The binder covers a surface of an Actinomycetota MmcQ/YjbR family DNA-binding protein where strands bearing aromatic, nonpolar and basic side chains meet helical segments and loops. The binder is a nanobody (VHH) of 117 residues. All structures and effects on binding described here come from computational prediction, not laboratory measurement.

Target sequence: MSSDDDVRRLALALPETEERTAYGTPAFYVGKKMFARFHDQPGVLVCWRADLGEREALLQGEPEAFFTTPHYDGHPSVLVRLEAVSTARLGEVLQEAWRARATKRILRDADADADADTDTDTD

Starting binder sequence: EVQLVESGGGLVQPGGSLTLSCAASGFTSDDVDMAWYRQAPGKKRELVAYIDDDERTNYMKSVKGRFTISRDNAKNSVYLQMNSLRAEDTAVYYCAAIDWEKDEFYWGQGTLVTVSS

This is the structural model for those sequences.
């Protein structure tokens, strides 16, 4: 079970991510690109989904947690019922959305930090 | 006030090529993604190809390697180059625009592509 606060904590931990209001709705951006936003329906998050086959697999395989509406149907997104996902699963979904929207440079920098010792012993 | 104007559809032989064009206007946002959808008779509308404002692309499996989506942001235009066309590509093709900030989705009127011997 996840909350709006869990979304903020998990999303804002991602590199170069900030929260901004997009037409009255809080949304999360990597650089200039939105990758998630709160839906008007409470407890629902809209997340970007780059791979359309993986989008369909989520919708069919985990329909209690992941869904769509006629407005979003066919688009590269999934809607998430926060009360139906663990915080670990939510973190995975947010990271995947973030990676789909981040520039190649941001991804390279983030992958280098994750793989390398950051204690400055490399040159 | 948002308008999407499609062109380029028509009749083509299997193995042939077509280029679809879509001119977009009326957007007030800079982060507008563009896409091509298609709907064949008796089937649901499906996303064919998607391109964001940084020109990052995604394609449905059956068209990858044959179709190429591109955009010209200076002209607010999006294109779909369709090569190696097959009968199953016959559909009405729709230009679409997605304004994520406004949570708004826009559609053109559609252009018919028929692939037939």
């Amino acid at each position: 079970m996840s909350s709006d606060d869990d979304v903020r904590r998990l999303a804002l931990a991602l590199p170069e991510t900030e929260e901004r209001t997009a037409y009255g709705t809080p949304a999360f951006y990597v650089g200039k690109k939105m990758f998630a936003r709160f839906h008007d329906q409470p407890g629902v998050l809209v997340c970007w989904r780059a791979d359309l086959g993986e989008r369909e697999a989520l919708l069919q395989g985990e329909p209690e947690a992941f869904f769509t509406t006629p407005h979003y149907d066919g688009h590269p997104s999934v809607l998430v019922r926060l009360e139906a996902v663990s915080t670990a699963r939510l973190g995975e979904v947010l990271q995947e959305a973030w990676r789909a929207r981040a520039t190649k440079r941001i991804l390279r920098d983030a992958d280098a930090d994750a793989d390398a010792d950051t204690d400055t012993d490399t040159d | 006030e948002v308008q999407l104007v499609e062109s380029g559809g028509g009749l083509v032989q299997p193995g042939g090529s077509l280029t679809l064009s879509c001119a977009a206007s009326g957007f007030t946002s800079d982060d507008v993604d563009m896409a091509w959808y298609r709907q064949a008779p008796g089937k649901k509308r499906e996303l064919v190809a998607y391109i964001d404002d940084d020109e990052r692309t995604n394609y449905m499996k059956s068209v990858k390697g044959r179709f190429t989506i591109s955009r010209d942001n200076a002209k607010n235009s999006v294109y779909l180059q369709m090569n190696s066309l097959r009968a199953e590509d016959t559909a009405v093709y729709y230009c679409a625009a997605i304004d994520w900030e406004k949570d708004e989705f826009y559609w053109g009127q559609g252009t018919l592509v028929t692939v037939s011997s």

Residues are numbered sequentially along each chain, not by an antibody scheme. Every substitution is in the binder and is made on the best design so far.

Predicted affinity for the target after changing Glu101 to Pro in CDR3 is improved. Glutamate rests against target Tyr23 and makes a backbone hydrogen bond to target Arg37. Proline loses that bond in this model but touches both Tyr23 and Met34 of the target, suggesting that a nonpolar side chain suits this patch. Pro101 is carried forward.

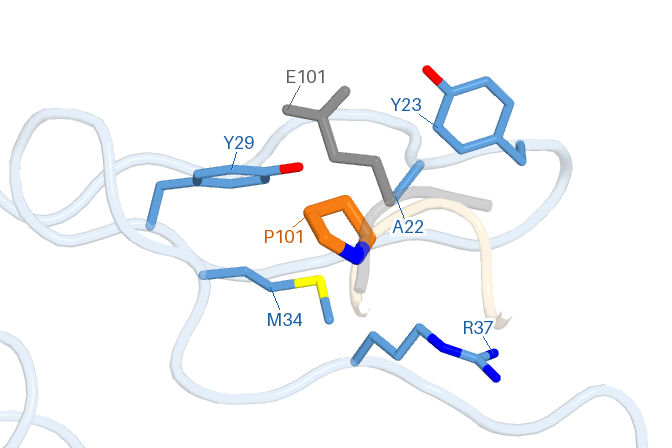
Glu101 to Pro, with the old side chain gray, the new one orange, and target residues including Tyr23, Met34 and Arg37 blue. Dashes in these pictures mark polar contacts in a single prediction; the text follows the consensus of the predictions, so the two can differ.

Carrying Tyr50 to Phe in CDR2 and Asp103 to Ser in CDR3, the binder is impaired in predicted binding. Without its hydroxyl, residue 50 loses a hydrogen bond to target His75. Ser103 trades a salt bridge with target Arg37 for a hydrogen bond and gives up target Tyr72. Either loss of polar contact could be responsible, and neither substitution is kept.

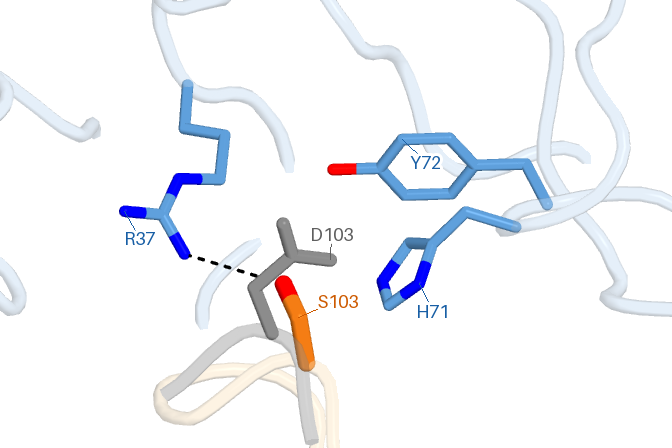
Asp103 to Ser, beside target Arg37, His71 and Tyr72.

Changing Tyr59 to Met in CDR2 and Phe105 to Asn in CDR3 is expected to leave the binder holding the target less tightly. Residue 59 only grazes target Leu52 in either form. Phe105 lies against target His71, Tyr72 and His75, whereas asparagine hydrogen-bonds to the His71 backbone and to His75. Removing aromatic packing with nothing to replace it may be the cost, and the pair is dropped.

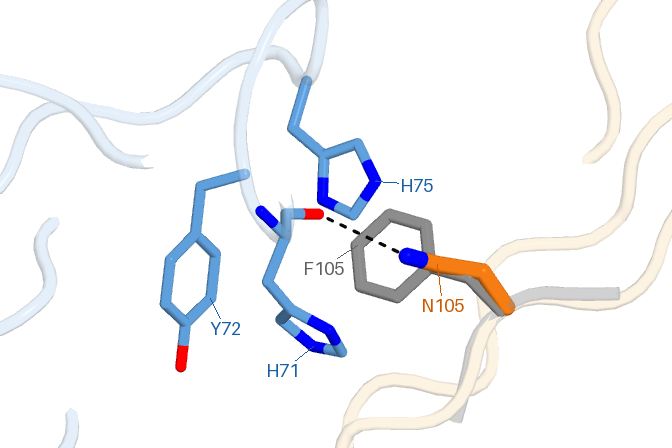
Phe105 to Asn, beside target His71, Tyr72 and His75.

The computed verdict on Arg56 to Gln in CDR2, with Ile98 to Thr and Pro101 to Leu in CDR3, is much weaker binding. Arg56 hydrogen-bonds to the backbone of target Ala100, Arg101 and Ala102, a stretch glutamine scarcely reaches. Residue 98 stays marginal, and Leu101 exchanges target Met34 for Ala22. The lost arginine bonds are a plausible cause, though not an isolated one. All three are discarded.

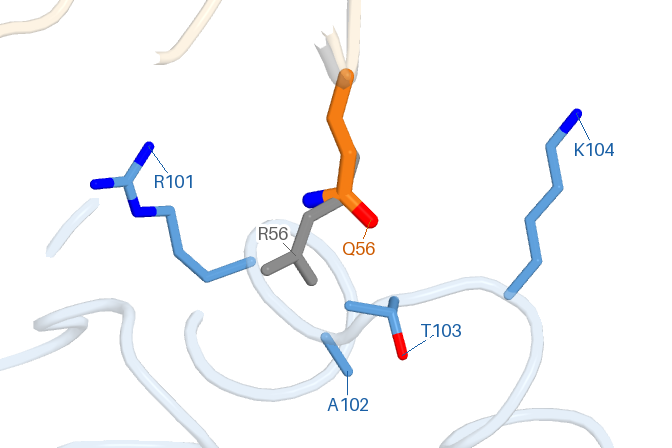
Arg56 to Gln, with the old binder laid onto the new pose, near target Arg101, Ala102, Thr103 and Lys104.

The design with Tyr50 to Arg, Asp53 to Asn in CDR2 and Phe105 to Leu is modelled as likely looser than the best design so far. Arg50 bonds to the backbone of target Ala50 but leaves target Trp48 and His75. Asn53 forfeits a salt bridge to target Lys33, and Leu105 retains little of phenylalanine's packing. Any of these losses could matter, and the design is set aside.

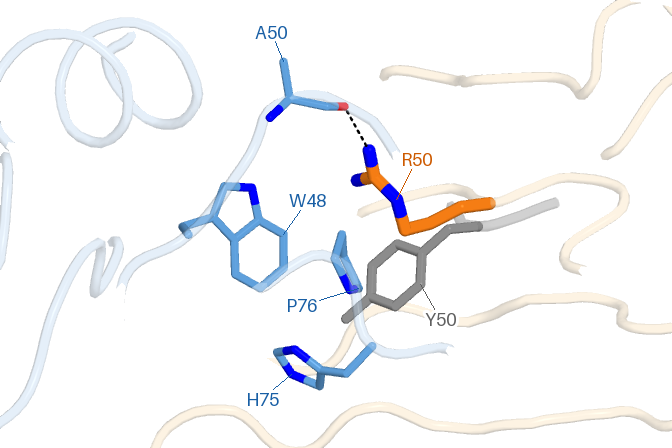
Tyr50 to Arg, among target Trp48, Ala50, His75 and Pro76.

Predicted affinity after Asp33 to Ile in CDR1, Asn58 to Asp in CDR2 and Lys102 to Arg in CDR3 is about unchanged. Ile33 settles against target Trp48, Arg102 adds a hydrogen bond to target Tyr23, and Asp58 bonds to the backbone of target Leu52. However, Asp58 sits near the like charge of target Asp51, and binder Asp52 loses its salt bridge to target Lys33. Gains and losses may cancel, and the set is not adopted here.

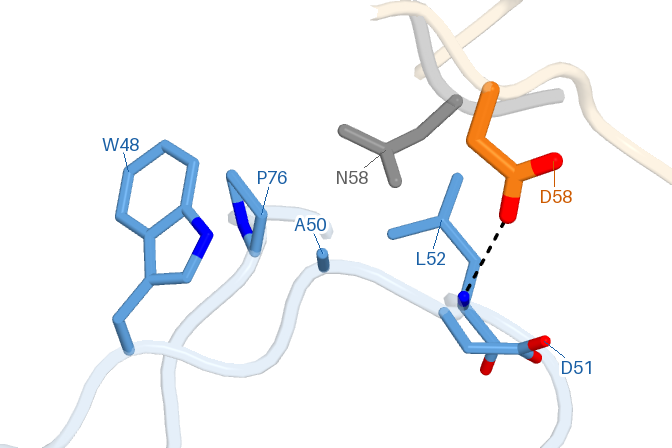
Asn58 to Asp, near target Ala50, Asp51 and Leu52.

With Asp54 to Glu and Arg56 to Tyr, both in CDR2, the binder is impaired in modelled binding. Glu54 touches target Lys33 without the salt bridge that aspartate makes. Tyr56 finds no stable contact, so the bonds to the target backbone disappear again. Arginine's long reach and multiple hydrogen-bond donors probably suit that site better than a ring does. Neither change is retained.

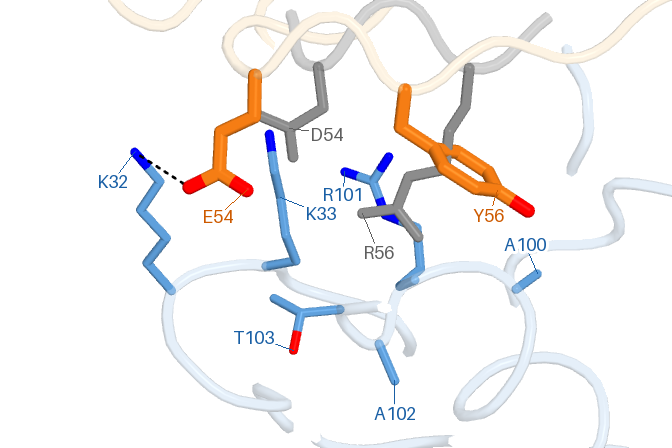
Arg56 to Tyr and Asp54 to Glu, near target Lys33, Ala100, Arg101 and Ala102.

Changing Ile98 to Trp and Phe105 to Asn is expected to leave the binder holding the target far more tightly. Where isoleucine only brushes target His75, tryptophan spreads over target Gly74, His75 and Pro76. Asn105 again hydrogen-bonds to target His75 and the His71 backbone. Because Asn105 also appears in an earlier, less favored design, one reading is that it works once another ring supplies packing on this loop. Both substitutions join Pro101.

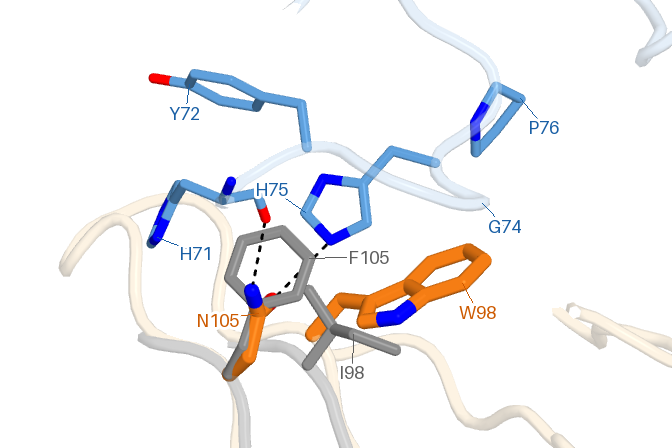
Ile98 to Trp and Phe105 to Asn, with target His71, Tyr72, Gly74, His75 and Pro76.

For Ser29 to Trp in CDR1 with Arg56 to Ser, the predicted verdict is greatly worsened binding. Ser29 lightly touches target Tyr23, and tryptophan there makes no lasting contact. Ser56 appears too short to reach the backbone of target Ala100 through Ala102. Another setback on replacing Arg56 strengthens the case for that residue, although it is never changed alone. The pair is rejected.

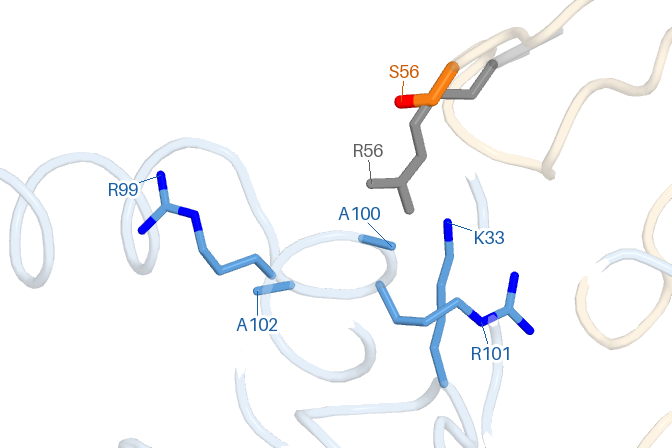
Arg56 to Ser, near target Lys33, Ala100, Arg101 and Ala102.

The design combining Thr57 to Ser in CDR2 with Lys102 to Arg and Glu104 to Ile in CDR3 is computed as likely looser in binding. Residue 57 has no consistent target contact in either form, residue 102 stays against target Tyr23, and Ile104 loses only a faint touch on target His71. The contacts do not explain this result, and the best design so far stands.

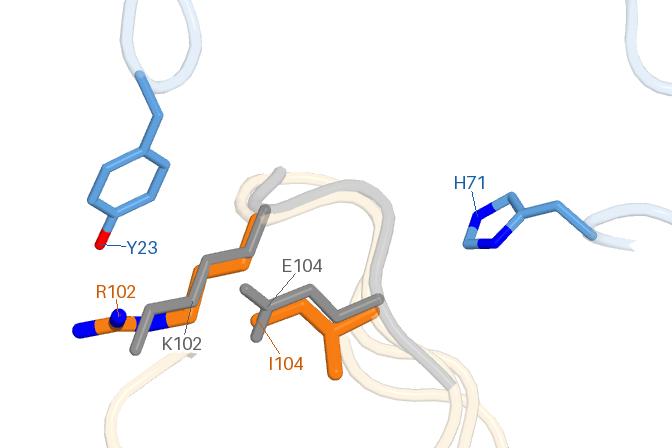
Lys102 to Arg and Glu104 to Ile, with target Tyr23 and His71.

Predicted affinity after Trp98 to Met is sharply reduced. Methionine still meets target His75 but no longer covers Gly74 or Pro76 on either side. This lone substitution isolates the importance of Trp98 and suggests that the loop calls for a broad, flat ring, which a flexible nonpolar chain cannot imitate. Trp98 stays.

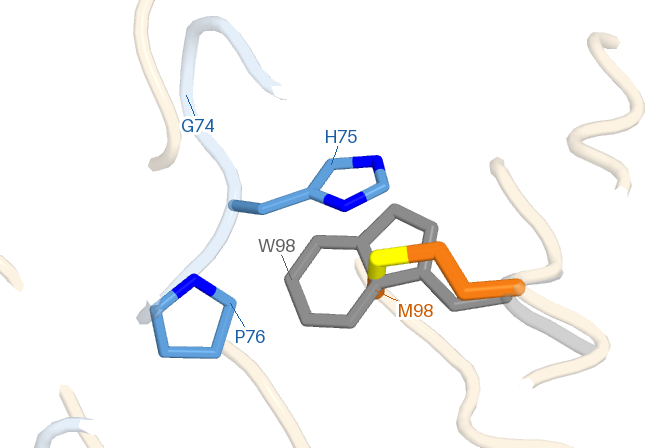
Trp98 to Met, beside target Gly74, His75 and Pro76.

Carrying Asp53 to Ser and Asn105 to Asp, the binder is severely impaired in predicted binding. Ser53 makes a hydrogen bond to target Lys33 in place of a salt bridge. Asp105 keeps the bond to target His75 but loses the one to the His71 backbone, plausibly because a carboxylate cannot donate a hydrogen bond as an amide can. Binder Trp98 also slips off target Gly74. Both changes are discarded.

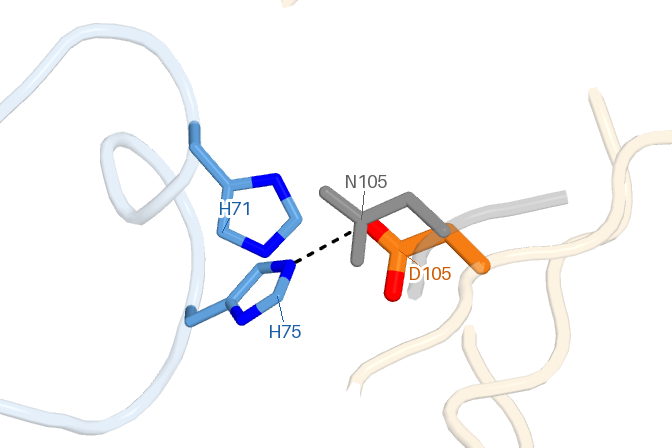
Asn105 to Asp, beside target His71 and His75.

Revisiting Asp33 to Ile, Asn58 to Asp and Lys102 to Arg is expected to leave the binder holding the target more tightly. Ile33 exchanges a salt bridge with target Arg101 for packing against target Trp48, while binder Asp52 picks up a bridge to that arginine. Asp58 again bonds to the backbone of target Leu52, and Arg102 to target Tyr23. The same set is neutral before Trp98 and Asn105 are present, so its value appears to depend on context. All three are carried forward.

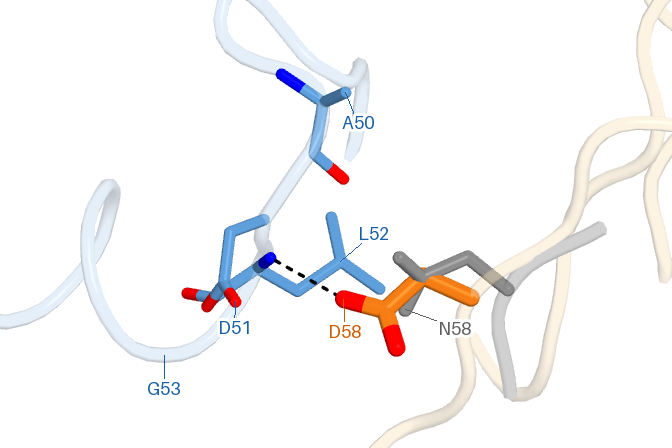
Asn58 to Asp, with target Ala50, Asp51, Leu52 and Gly53.

The modelled verdict on Trp98 to Glu and Trp100 to Met, both in CDR3, is far weaker binding. Trp98 now contacts target Trp48, Tyr72, His75 and Pro76, of which glutamate keeps only His75. Met100 still touches target Met34 and Trp48 but loses Val46 and a hydrogen bond to the Met34 backbone. Shrinking both rings probably strips away central packing, though the share due to residue 100 is unknown. Both tryptophans are retained.

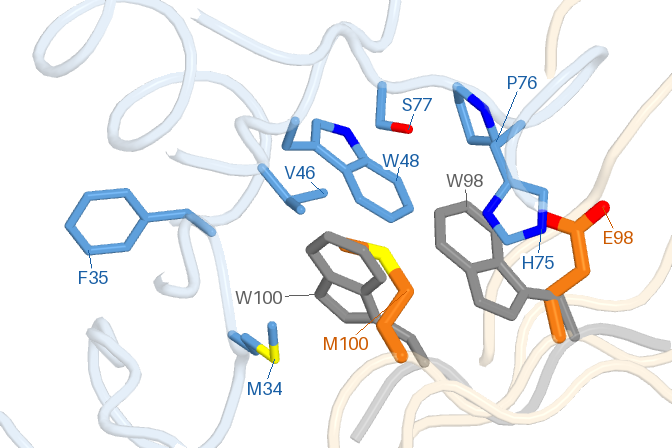
Trp98 to Glu and Trp100 to Met, among target Met34, Val46, Trp48, His75 and Pro76.

The design with Asp58 to Arg, Arg102 to Phe and Asp103 to Gln is predicted to bind much more loosely than the best design so far. Arg58 leaves target Leu52 for the Ala50 backbone, and Phe102 lies on target Tyr23 without a hydrogen bond. Neutral Gln103 loses the salt bridge to target Arg37 and part of the contact with target His71. These losses may add up, and the design is dropped.

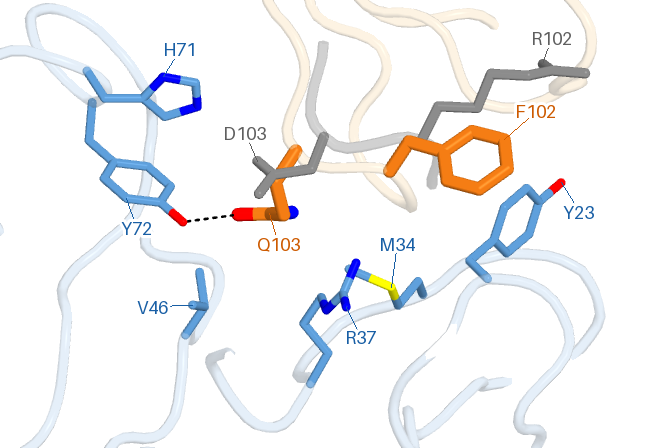
Asp103 to Gln and Arg102 to Phe, near target Tyr23, Arg37, His71 and Tyr72.

Computed affinity after Pro101 to Leu and Arg102 to Val is essentially unchanged. Both new side chains rest on target Tyr23, and residue 101 keeps the backbone bond to target Arg37 that proline makes at this stage. The hydrogen bond to Tyr23 goes, as does the salt bridge from binder Asp103 to Arg37, so neither seems indispensable. The substitutions are not adopted.

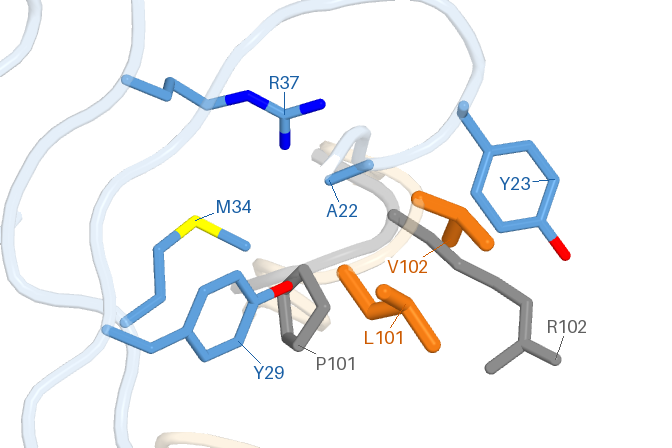
Pro101 to Leu and Arg102 to Val, near target Tyr23, Met34 and Arg37.

With Asp58 to Gly and Asn105 to Asp, the binder is strongly impaired in modelled binding. Glycine gives up the packing and hydrogen bond at target Leu52, and Asp105 once more lacks the bond to the backbone of target His71. Both designs containing Asp105 fare very poorly, which points toward a need for the amide without proving it. Neither change is kept.

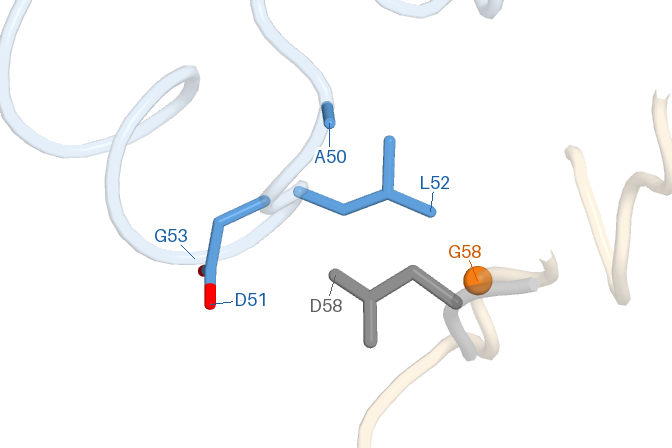
Asp58 to Gly, with target Ala50, Asp51, Leu52 and Gly53.

The best design overall carries Asp33 to Ile, Asn58 to Asp, Ile98 to Trp, Glu101 to Pro, Lys102 to Arg and Phe105 to Asn. It is predicted to bind far better than the starting binder, and its interface is modelled with confidence.

Final binder sequence: EVQLVESGGGLVQPGGSLTLSCAASGFTSDDVIMAWYRQAPGKKRELVAYIDDDERTDYMKSVKGRFTISRDNAKNSVYLQMNSLRAEDTAVYYCAAWDWPRDENYWGQGTLVTVSS

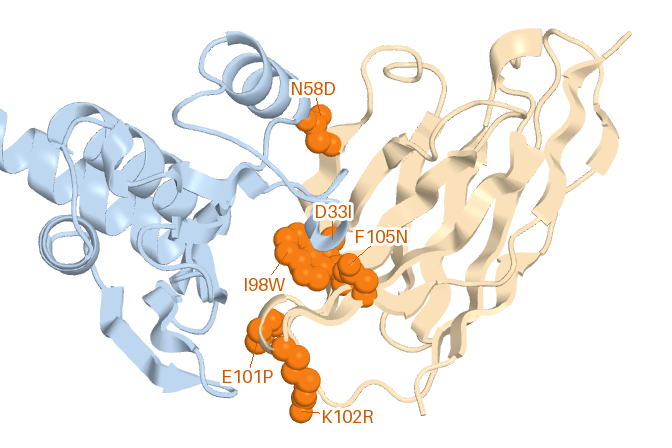
The whole final complex, with the target pale blue, the binder pale orange and the side chains that differ from the start as orange spheres.

Against this target, the predictions favor an aromatic CDR3 core surrounded by specific polar contacts. The clearest preference is for binder Trp98, lying across target Trp48, Tyr72, His75 and Pro76. Evidence from combined substitutions supports Trp100 against target Met34, Val46 and Trp48, Asp103 beside target Arg37, His71 and Tyr72, and, when Trp98 is present, Asn105 bonding to target His71 and His75. Near target Tyr23, proline is preferred over glutamate at binder position 101, while leucine there with valine at 102 is tolerated.

Outside CDR3, the predictions favor Arg56 reaching the backbone of target Ala100 through Ala102, Tyr50 against target Pro76, and CDR2 aspartates facing target Lys33 and Arg101. Binder Ile33 and Asp58 help as a set with Arg102, once Trp98 and Asn105 are in place. The changes to avoid, as modelled, are shrinking the tryptophans, replacing Arg56, neutralizing Asp53 or Asp103, placing aspartate at 105, and removing Phe105 without supplying aromatic packing nearby.